# Minibinder edits at an interface with catechol-2,3-dioxygenase

The target was catechol-2,3-dioxygenase.

Target sequence: MPYSAPAATRIGHVHLKVSDLDRAIAFYSGALGFSLTQRYGQQAAFLGAGGYHHHIGLNTWDSAGGTPPPARHTGLYHSAFLYPDRAALAAVVKRVVDAGIAIDGAADHGVSEAVYLRDPDQNGVELYRDRPEADWPRDADGQIAMFNRPLDVPALLTLA

Starting binder: RRVKGLTFDEYLEFLNKLFAKAIEILNKLLEEYGDDFDFDEEGDYEIEVDVEYENSKGEEKKTRVRVKLRNFLP

Here is the predicted structure of the unmutated complex.
Amino acid sequence: MPYSAPAATRIGHVHLKVSDLDRAIAFYSGALGFSLTQRYGQQAAFLGAGGYHHHIGLNTWDSAGGTPPPARHTGLYHSAFLYPDRAALAAVVKRVVDAGIAIDGAADHGVSEAVYLRDPDQNGVELYRDRPEADWPRDADGQIAMFNRPLDVPALLTLA
Amino acid sequence: RRVKGLTFDEYLEFLNKLFAKAIEILNKLLEEYGDDFDFDEEGDYEIEVDVEYENSKGEEKKTRVRVKLRNFLP
């Protein structure tokens, strides 16, 4: 039998290099609502939701005052933050809009509704919620068949 | 509250129209090229979208916006 990760396996956190620690904290904590759980001066910070020790690590160890990586280089394309329901997604998207943070895209994928943006260091960020699995679109063979449809952002934000 | 010089409602209307058009174009490209569809050299496939919207003063505005189609795929 090929090895399979246990079904409960989750991505525990992302750790990002940033150019300005306070600016990154303002984004992930001030806008997105992750709580600062620990900070080491201007060198590193850890943020979490729900009392978890950290979902996000930030550091400036070799990136202070730096710039985003060039486009034609490999790296992290985005981190995706899964919200428990549509109302939770609406709340965080409203915070993003109220903070004047640009939204790069938004889509209804059938299995999920997603909003795409960038942090202050241009790291990609996805904010999304899943539909209940019973509602996931499937093809004739029963395989998951995601689509791309407009997300009605005004309708979403009525929940916030 | 204002976002990028627009009222909240103006901004949402602008986003709605922009993103709907971008998704329309993406879907057409995916249908036309299928498995042969390829993003540009930067991996994003950037397009220009003309958006028409009405500001809070009732004035009709037109603008052209560059958008990356990859931003609409998970």

Every structure and outcome here reflects a computational prediction of the interface, not a laboratory measurement.

## Helix 1 and other binder positions

When A20S+E42Y was introduced into the binder, predicted binding improved greatly. In helix 1, S20 lay against target P150 as the alanine had. Loop residue E42 had grazed target A71, whereas Y42 made no lasting contact. Elsewhere, binder Y53 gained side-chain contact with target V97 and a hydrogen bond to its backbone, and binder N55 bonded to the backbone of target D98. The gain may have come from this better seating of strand 1, but neither edit was tested alone. This mutant became the baseline.

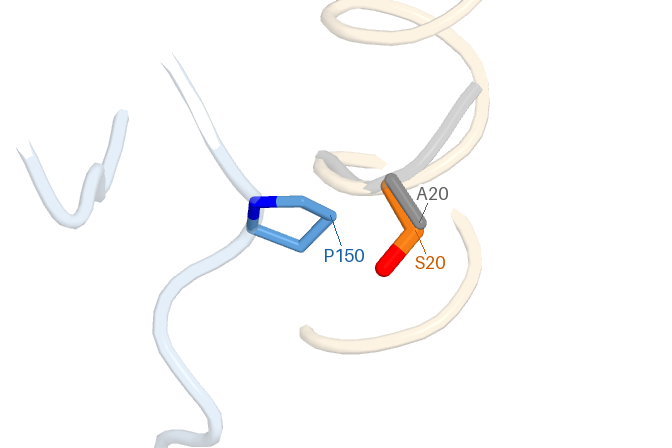
A20S beside target P150, with the old side chain gray, the new one orange and target residues blue. Throughout, dashed lines are the polar contacts of just the one model drawn; a bond that most other predictions lack is treated as absent in the text.

For the R66H mutant, expected binding was much weaker than the baseline's. On strand 2, R66 had brushed target D104, and histidine brushed both I103 and D104. Such marginal contacts did not explain the drop.

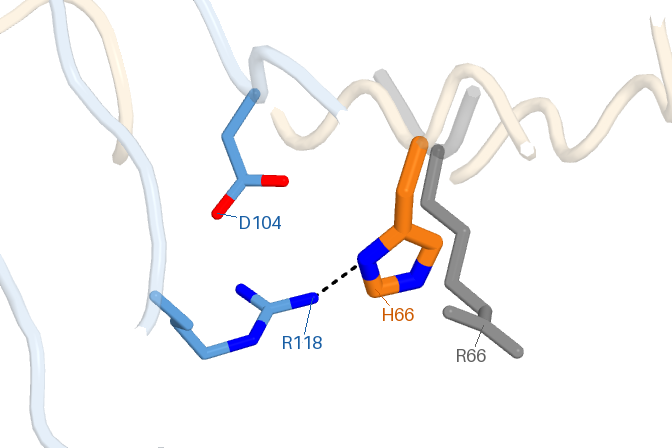
R66H with target D104 and R118.

The change F8I+L15E produced a large predicted decline. In helix 1, F8 had rested on target V97 and L15 had lightly touched target I103, but the mutant could not be placed reliably. A smaller side chain at 8 or a charge beside hydrophobic I103 could have been responsible.

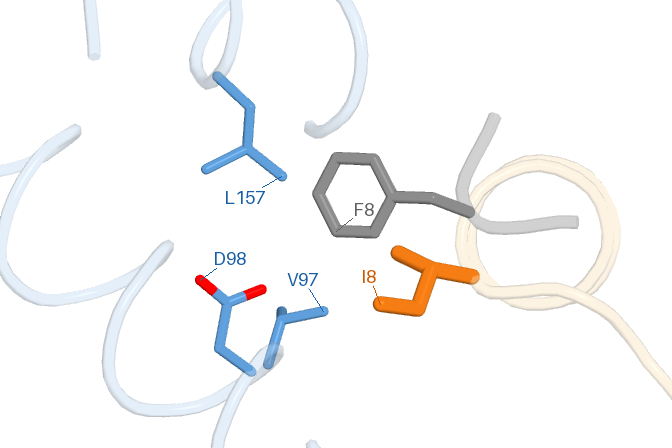
F8I with target V97, D98 and L157.

Under Y11H, modelled affinity fell sharply. Y11, in helix 1, had also leaned on target V97, and with histidine no dependable complex emerged. The smaller, more polar ring probably covered the valine less well.

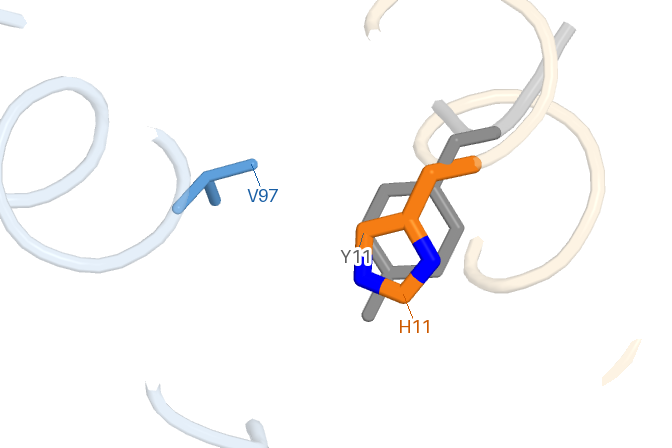
Y11H with target V97.

For this binder, N27S greatly hindered predicted binding. The helix 1 asparagine had hydrogen-bonded to the backbone of target N148, which serine only grazed. Serine was probably too short to preserve the bond.

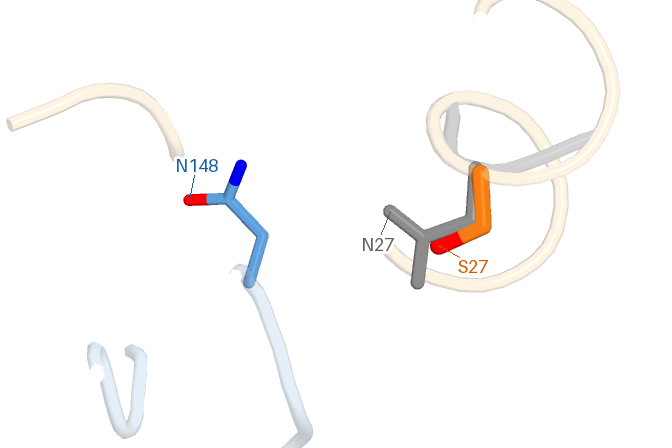
N27S with target N148.

## The strands and the C-terminal loop

With N55Y+P74F introduced, predicted binding weakened greatly. On strand 1, Y55 still touched and hydrogen-bonded to target D98, but the bond to its backbone was gone. Terminal P74 had sat against target H109, while phenylalanine only skimmed H109, Y116 and E126. Binder Y11 and Y53 also lost their hold on target V97, suggesting that one or both larger side chains had shifted the binder.

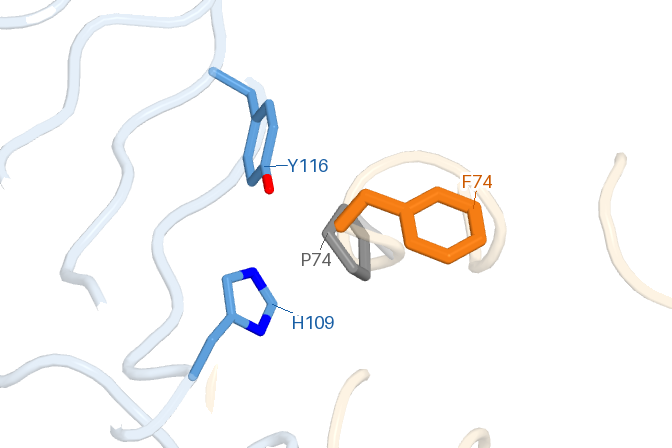
P74F with target H109 and Y116.

For N27G+Y53F, expected binding was far below the baseline's, and the binder's position became uncertain. The edits removed the amide that bonded to target N148 and the strand 1 hydroxyl that probably bonded to the backbone of target V97. Glycine may also have loosened helix 1, and these effects could not be separated.

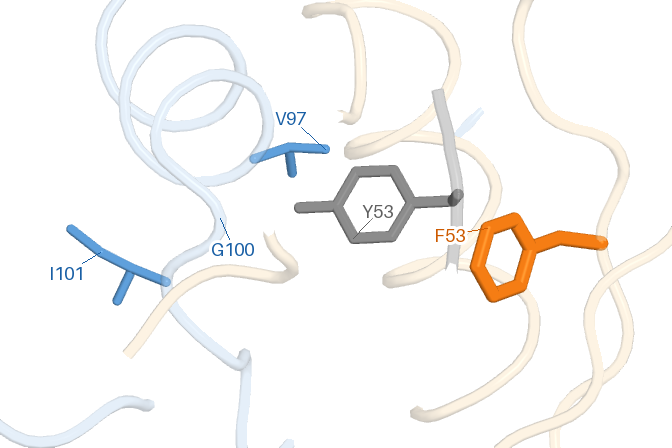
Y53F, with the mutant laid onto the earlier design's pose, beside target V97, G100 and I101.

A single change, R70Q, brought a steep predicted decline. This loop arginine had only a faint contact with target Y77 in the baseline, yet the mutant had no well-defined placement. The contacts offered no clear reason.

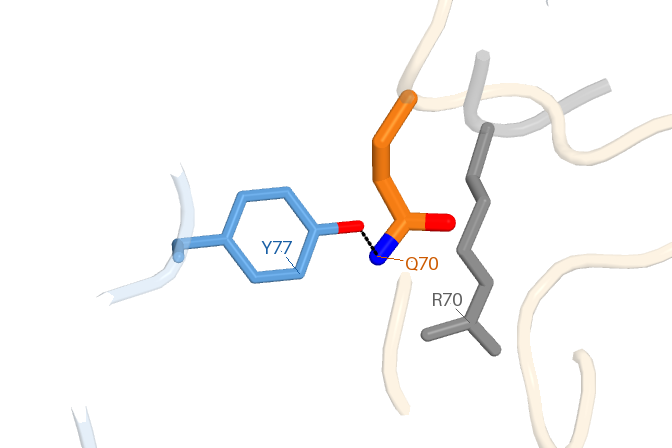
R70Q with target Y77.

Under F19L+N55L, computed affinity dropped steeply, and no reliable arrangement was found. F19, in helix 1, had spanned target I103, D104, G105 and A106, a stretch that leucine would probably cover less fully. Leucine at 55 could not supply the side-chain hydrogen bond to the backbone of target D98. Either loss might have sufficed.

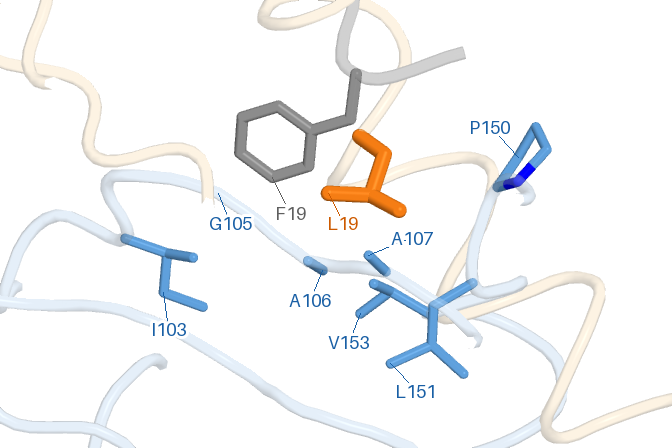
F19L, with the mutant laid onto the earlier design's pose, among target I103, G105, A106, A107, P150, L151 and V153.

K61Y was predicted to hinder binding severely. The strand 2 lysine had lain along target A99 and G100, and with tyrosine the complex was poorly defined. A long, flexible, positive side chain may have suited this spot near target D98 better than a rigid ring.

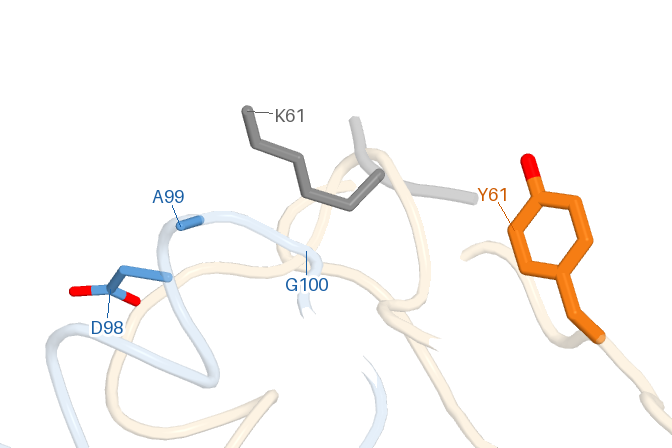
K61Y, with the mutant laid onto the earlier design's pose, beside target D98, A99 and G100.

When F19D+R66N was introduced, predicted binding weakened greatly, leaving no trustworthy placement. Aspartate replaced the ring covering target I103 through A106, and asparagine replaced the arginine that skimmed target D104. Burying a negative charge near D104 was a plausible penalty, although F19D was not tested alone.

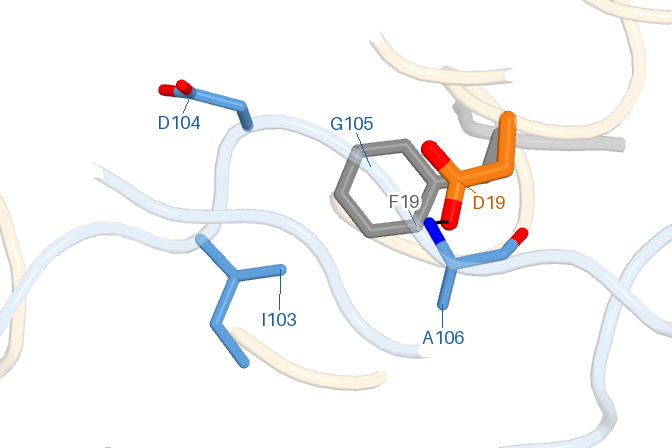
F19D with target I103, D104, G105 and A106.

For K57E+F72V, expected binding was on par with the baseline's, and the edits were not kept. Loop residue 57 lost a faint contact with target D98. F72 had rested on target G105 and A106, with its backbone bonded to target N148, whereas valine only brushed these and neighboring residues. The ring appeared dispensable here, unless K57E offset its loss.

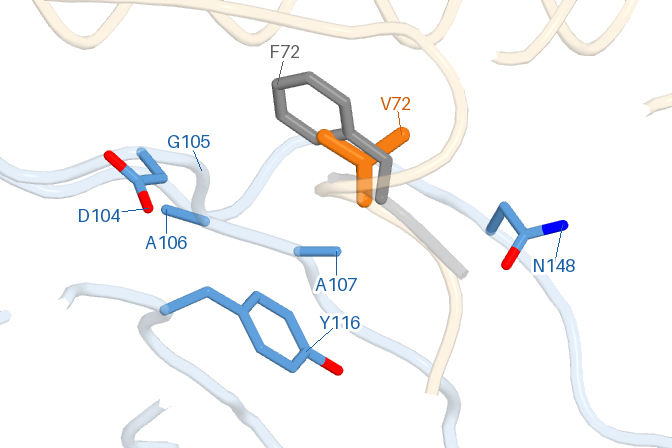
F72V with target D104, G105, A106, A107, Y116 and N148.

## The helical face and strand 2

The change L12R+N16R led to a large predicted decline, with no settled binding mode. In helix 1, L12 had fitted against target V97, P154 and L157, and N16 against P154. Long, charged side chains were probably a poor match for this hydrophobic patch.

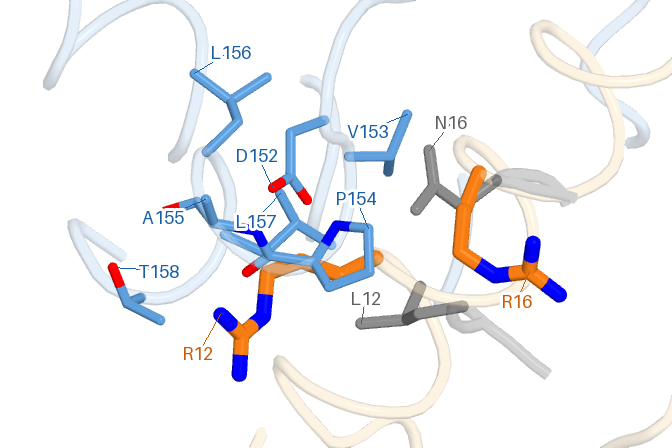
L12R+N16R, with the mutant laid onto the earlier design's pose, beside target D152 through T158.

Under R64F, modelled affinity moved far downward. The strand 2 arginine had grazed target A102, and phenylalanine found no steady partner. Binder F19 gained target V153 but lost D104, binder I23 left target A107, and binder Y53 lost its bond to target V97. The edit seemed to act indirectly, by shifting the binder.

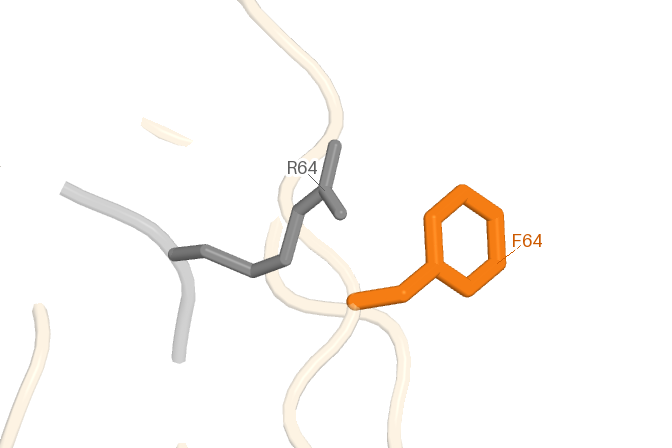
R64F, with the old binder laid onto the new pose and no target residue close enough to draw.

For this binder, F19Y+S20G hindered predicted binding. Y19 retained the contacts with target I103 through A106 and added a hydrogen bond to the I103 backbone, while G20 largely lost contact with target P150. The new bond did not yield a net gain, perhaps because the hydroxyl was costly to bury or because glycine left a gap and destabilized the helix.

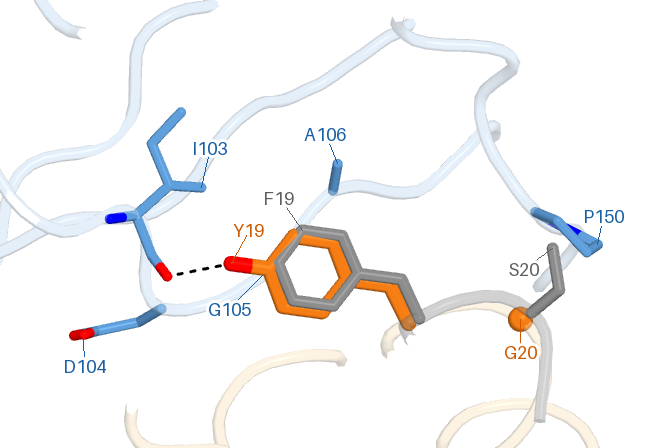
F19Y+S20G with target I103, D104, G105, A106 and P150.

With K61L+R66L introduced, predicted binding weakened greatly. Neither strand 2 leucine held a contact, so those with target A99, G100 and D104 disappeared. Binder L26 reached target N148, but binder I23 lost target A107 and binder Y53 released target V97. As with K61Y, the result was consistent with a preference for lysine at 61, though R66L may have contributed.

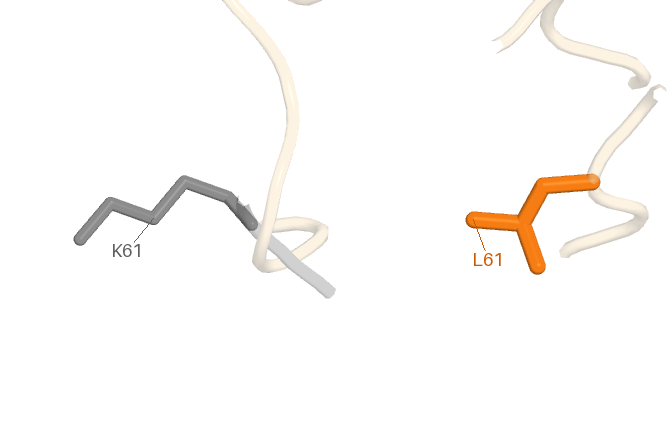
K61L, with the old binder laid onto the new pose and no target residue near enough to draw.

For the E13F mutant, expected binding was far weaker than the baseline's. E13, in helix 1, had only skimmed target P154, yet phenylalanine left the binder without a dependable placement. That slight contact did not account for the result.

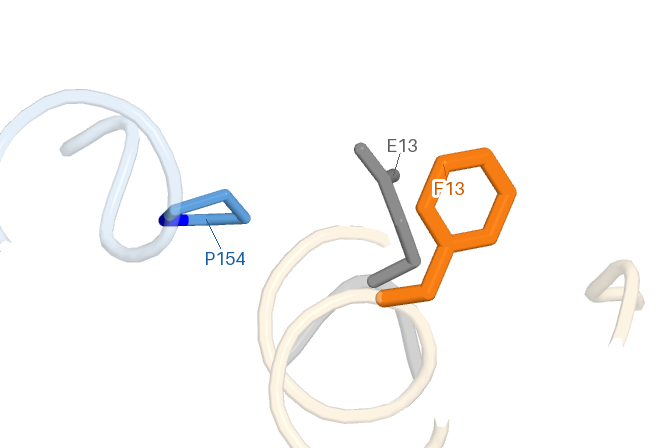
E13F with target P154.

The change K62D gave a predicted improvement. On strand 2, lysine had brushed target G100, and aspartate made no persistent contact. With no new contact to explain it, the benefit may have come from altered charge or strand geometry. This mutant became the baseline.

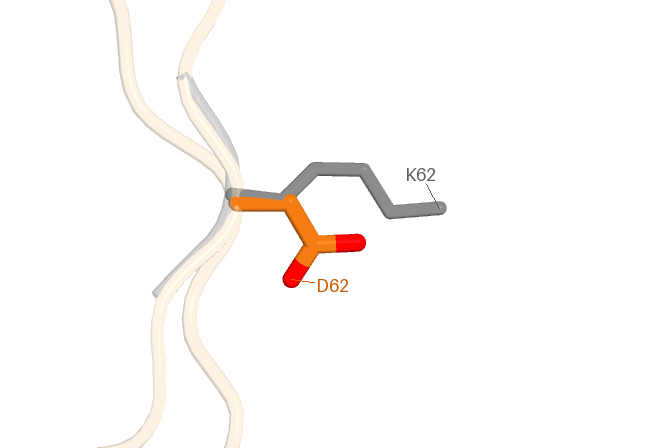
K62D, with no target residue close enough to draw.

Under R66H, now combined with K62D, modelled affinity stayed about level, and the edit was not kept. Arginine had grazed target D104, whereas H66 hydrogen-bonded to it through the binder's backbone. The same edit had been strongly unfavorable before K62D, suggesting that its effect depended on the rest of the strand.

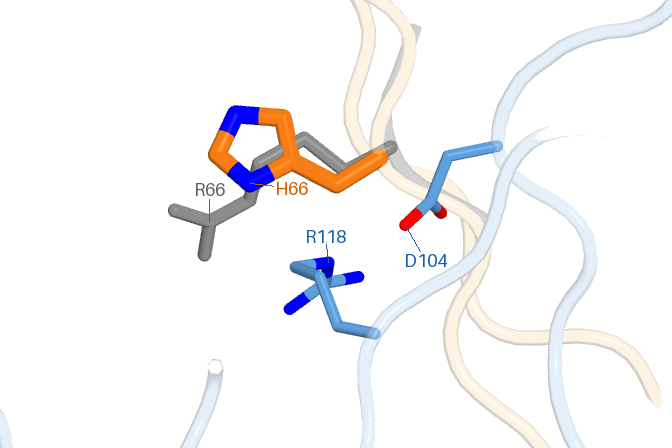
R66H with target D104 and R118.

## The interface as a whole

The best design carried A20S+E42Y+K62D. Its predicted binding was far stronger than the starting binder's, and its interface was modelled with confidence.

Final binder: RRVKGLTFDEYLEFLNKLFSKAIEILNKLLEEYGDDFDFDEYGDYEIEVDVEYENSKGEEKDTRVRVKLRNFLP

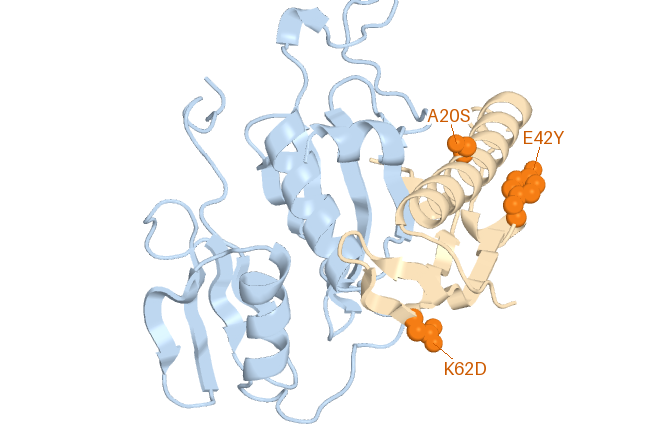
The final complex, with the target pale blue, the binder pale orange and side chains that differ from the start as orange spheres.

The predictions favored a largely hydrophobic helical face on the binder. F8, Y11 and L12 gathered around target V97, with L12 also reaching P154 and L157 and N16 resting on P154. F19 covered target I103 through A106, small S20 met target P150, and I23 lay against target A107 and N148 through P150. The evidence for tyrosine at 11 was direct, whereas positions 8, 12, 16, 19 and 20 were changed only in pairs.

Around that face, the predictions favored polar side chains able to reach the target's backbone: binder N27 to N148, Y53 to V97 and N55 to D98. Binder S56, T63 and N71 added hydrogen bonds along target D98 through D104, and K61 lay over A99 and G100. Binder F72 and P74 covered target G105, A106, H109 and M146, although a mutant with valine at 72 held level. Aspartate was preferred to lysine at binder position 62, despite making no steady contact.

The predictions argued against placing charges on the hydrophobic face, shortening N27, or putting aromatic rings at binder positions 13, 61 and 64. Faint contact did not make a position safe to change, since single edits at binder E13, R64 and R70 each carried a large predicted cost.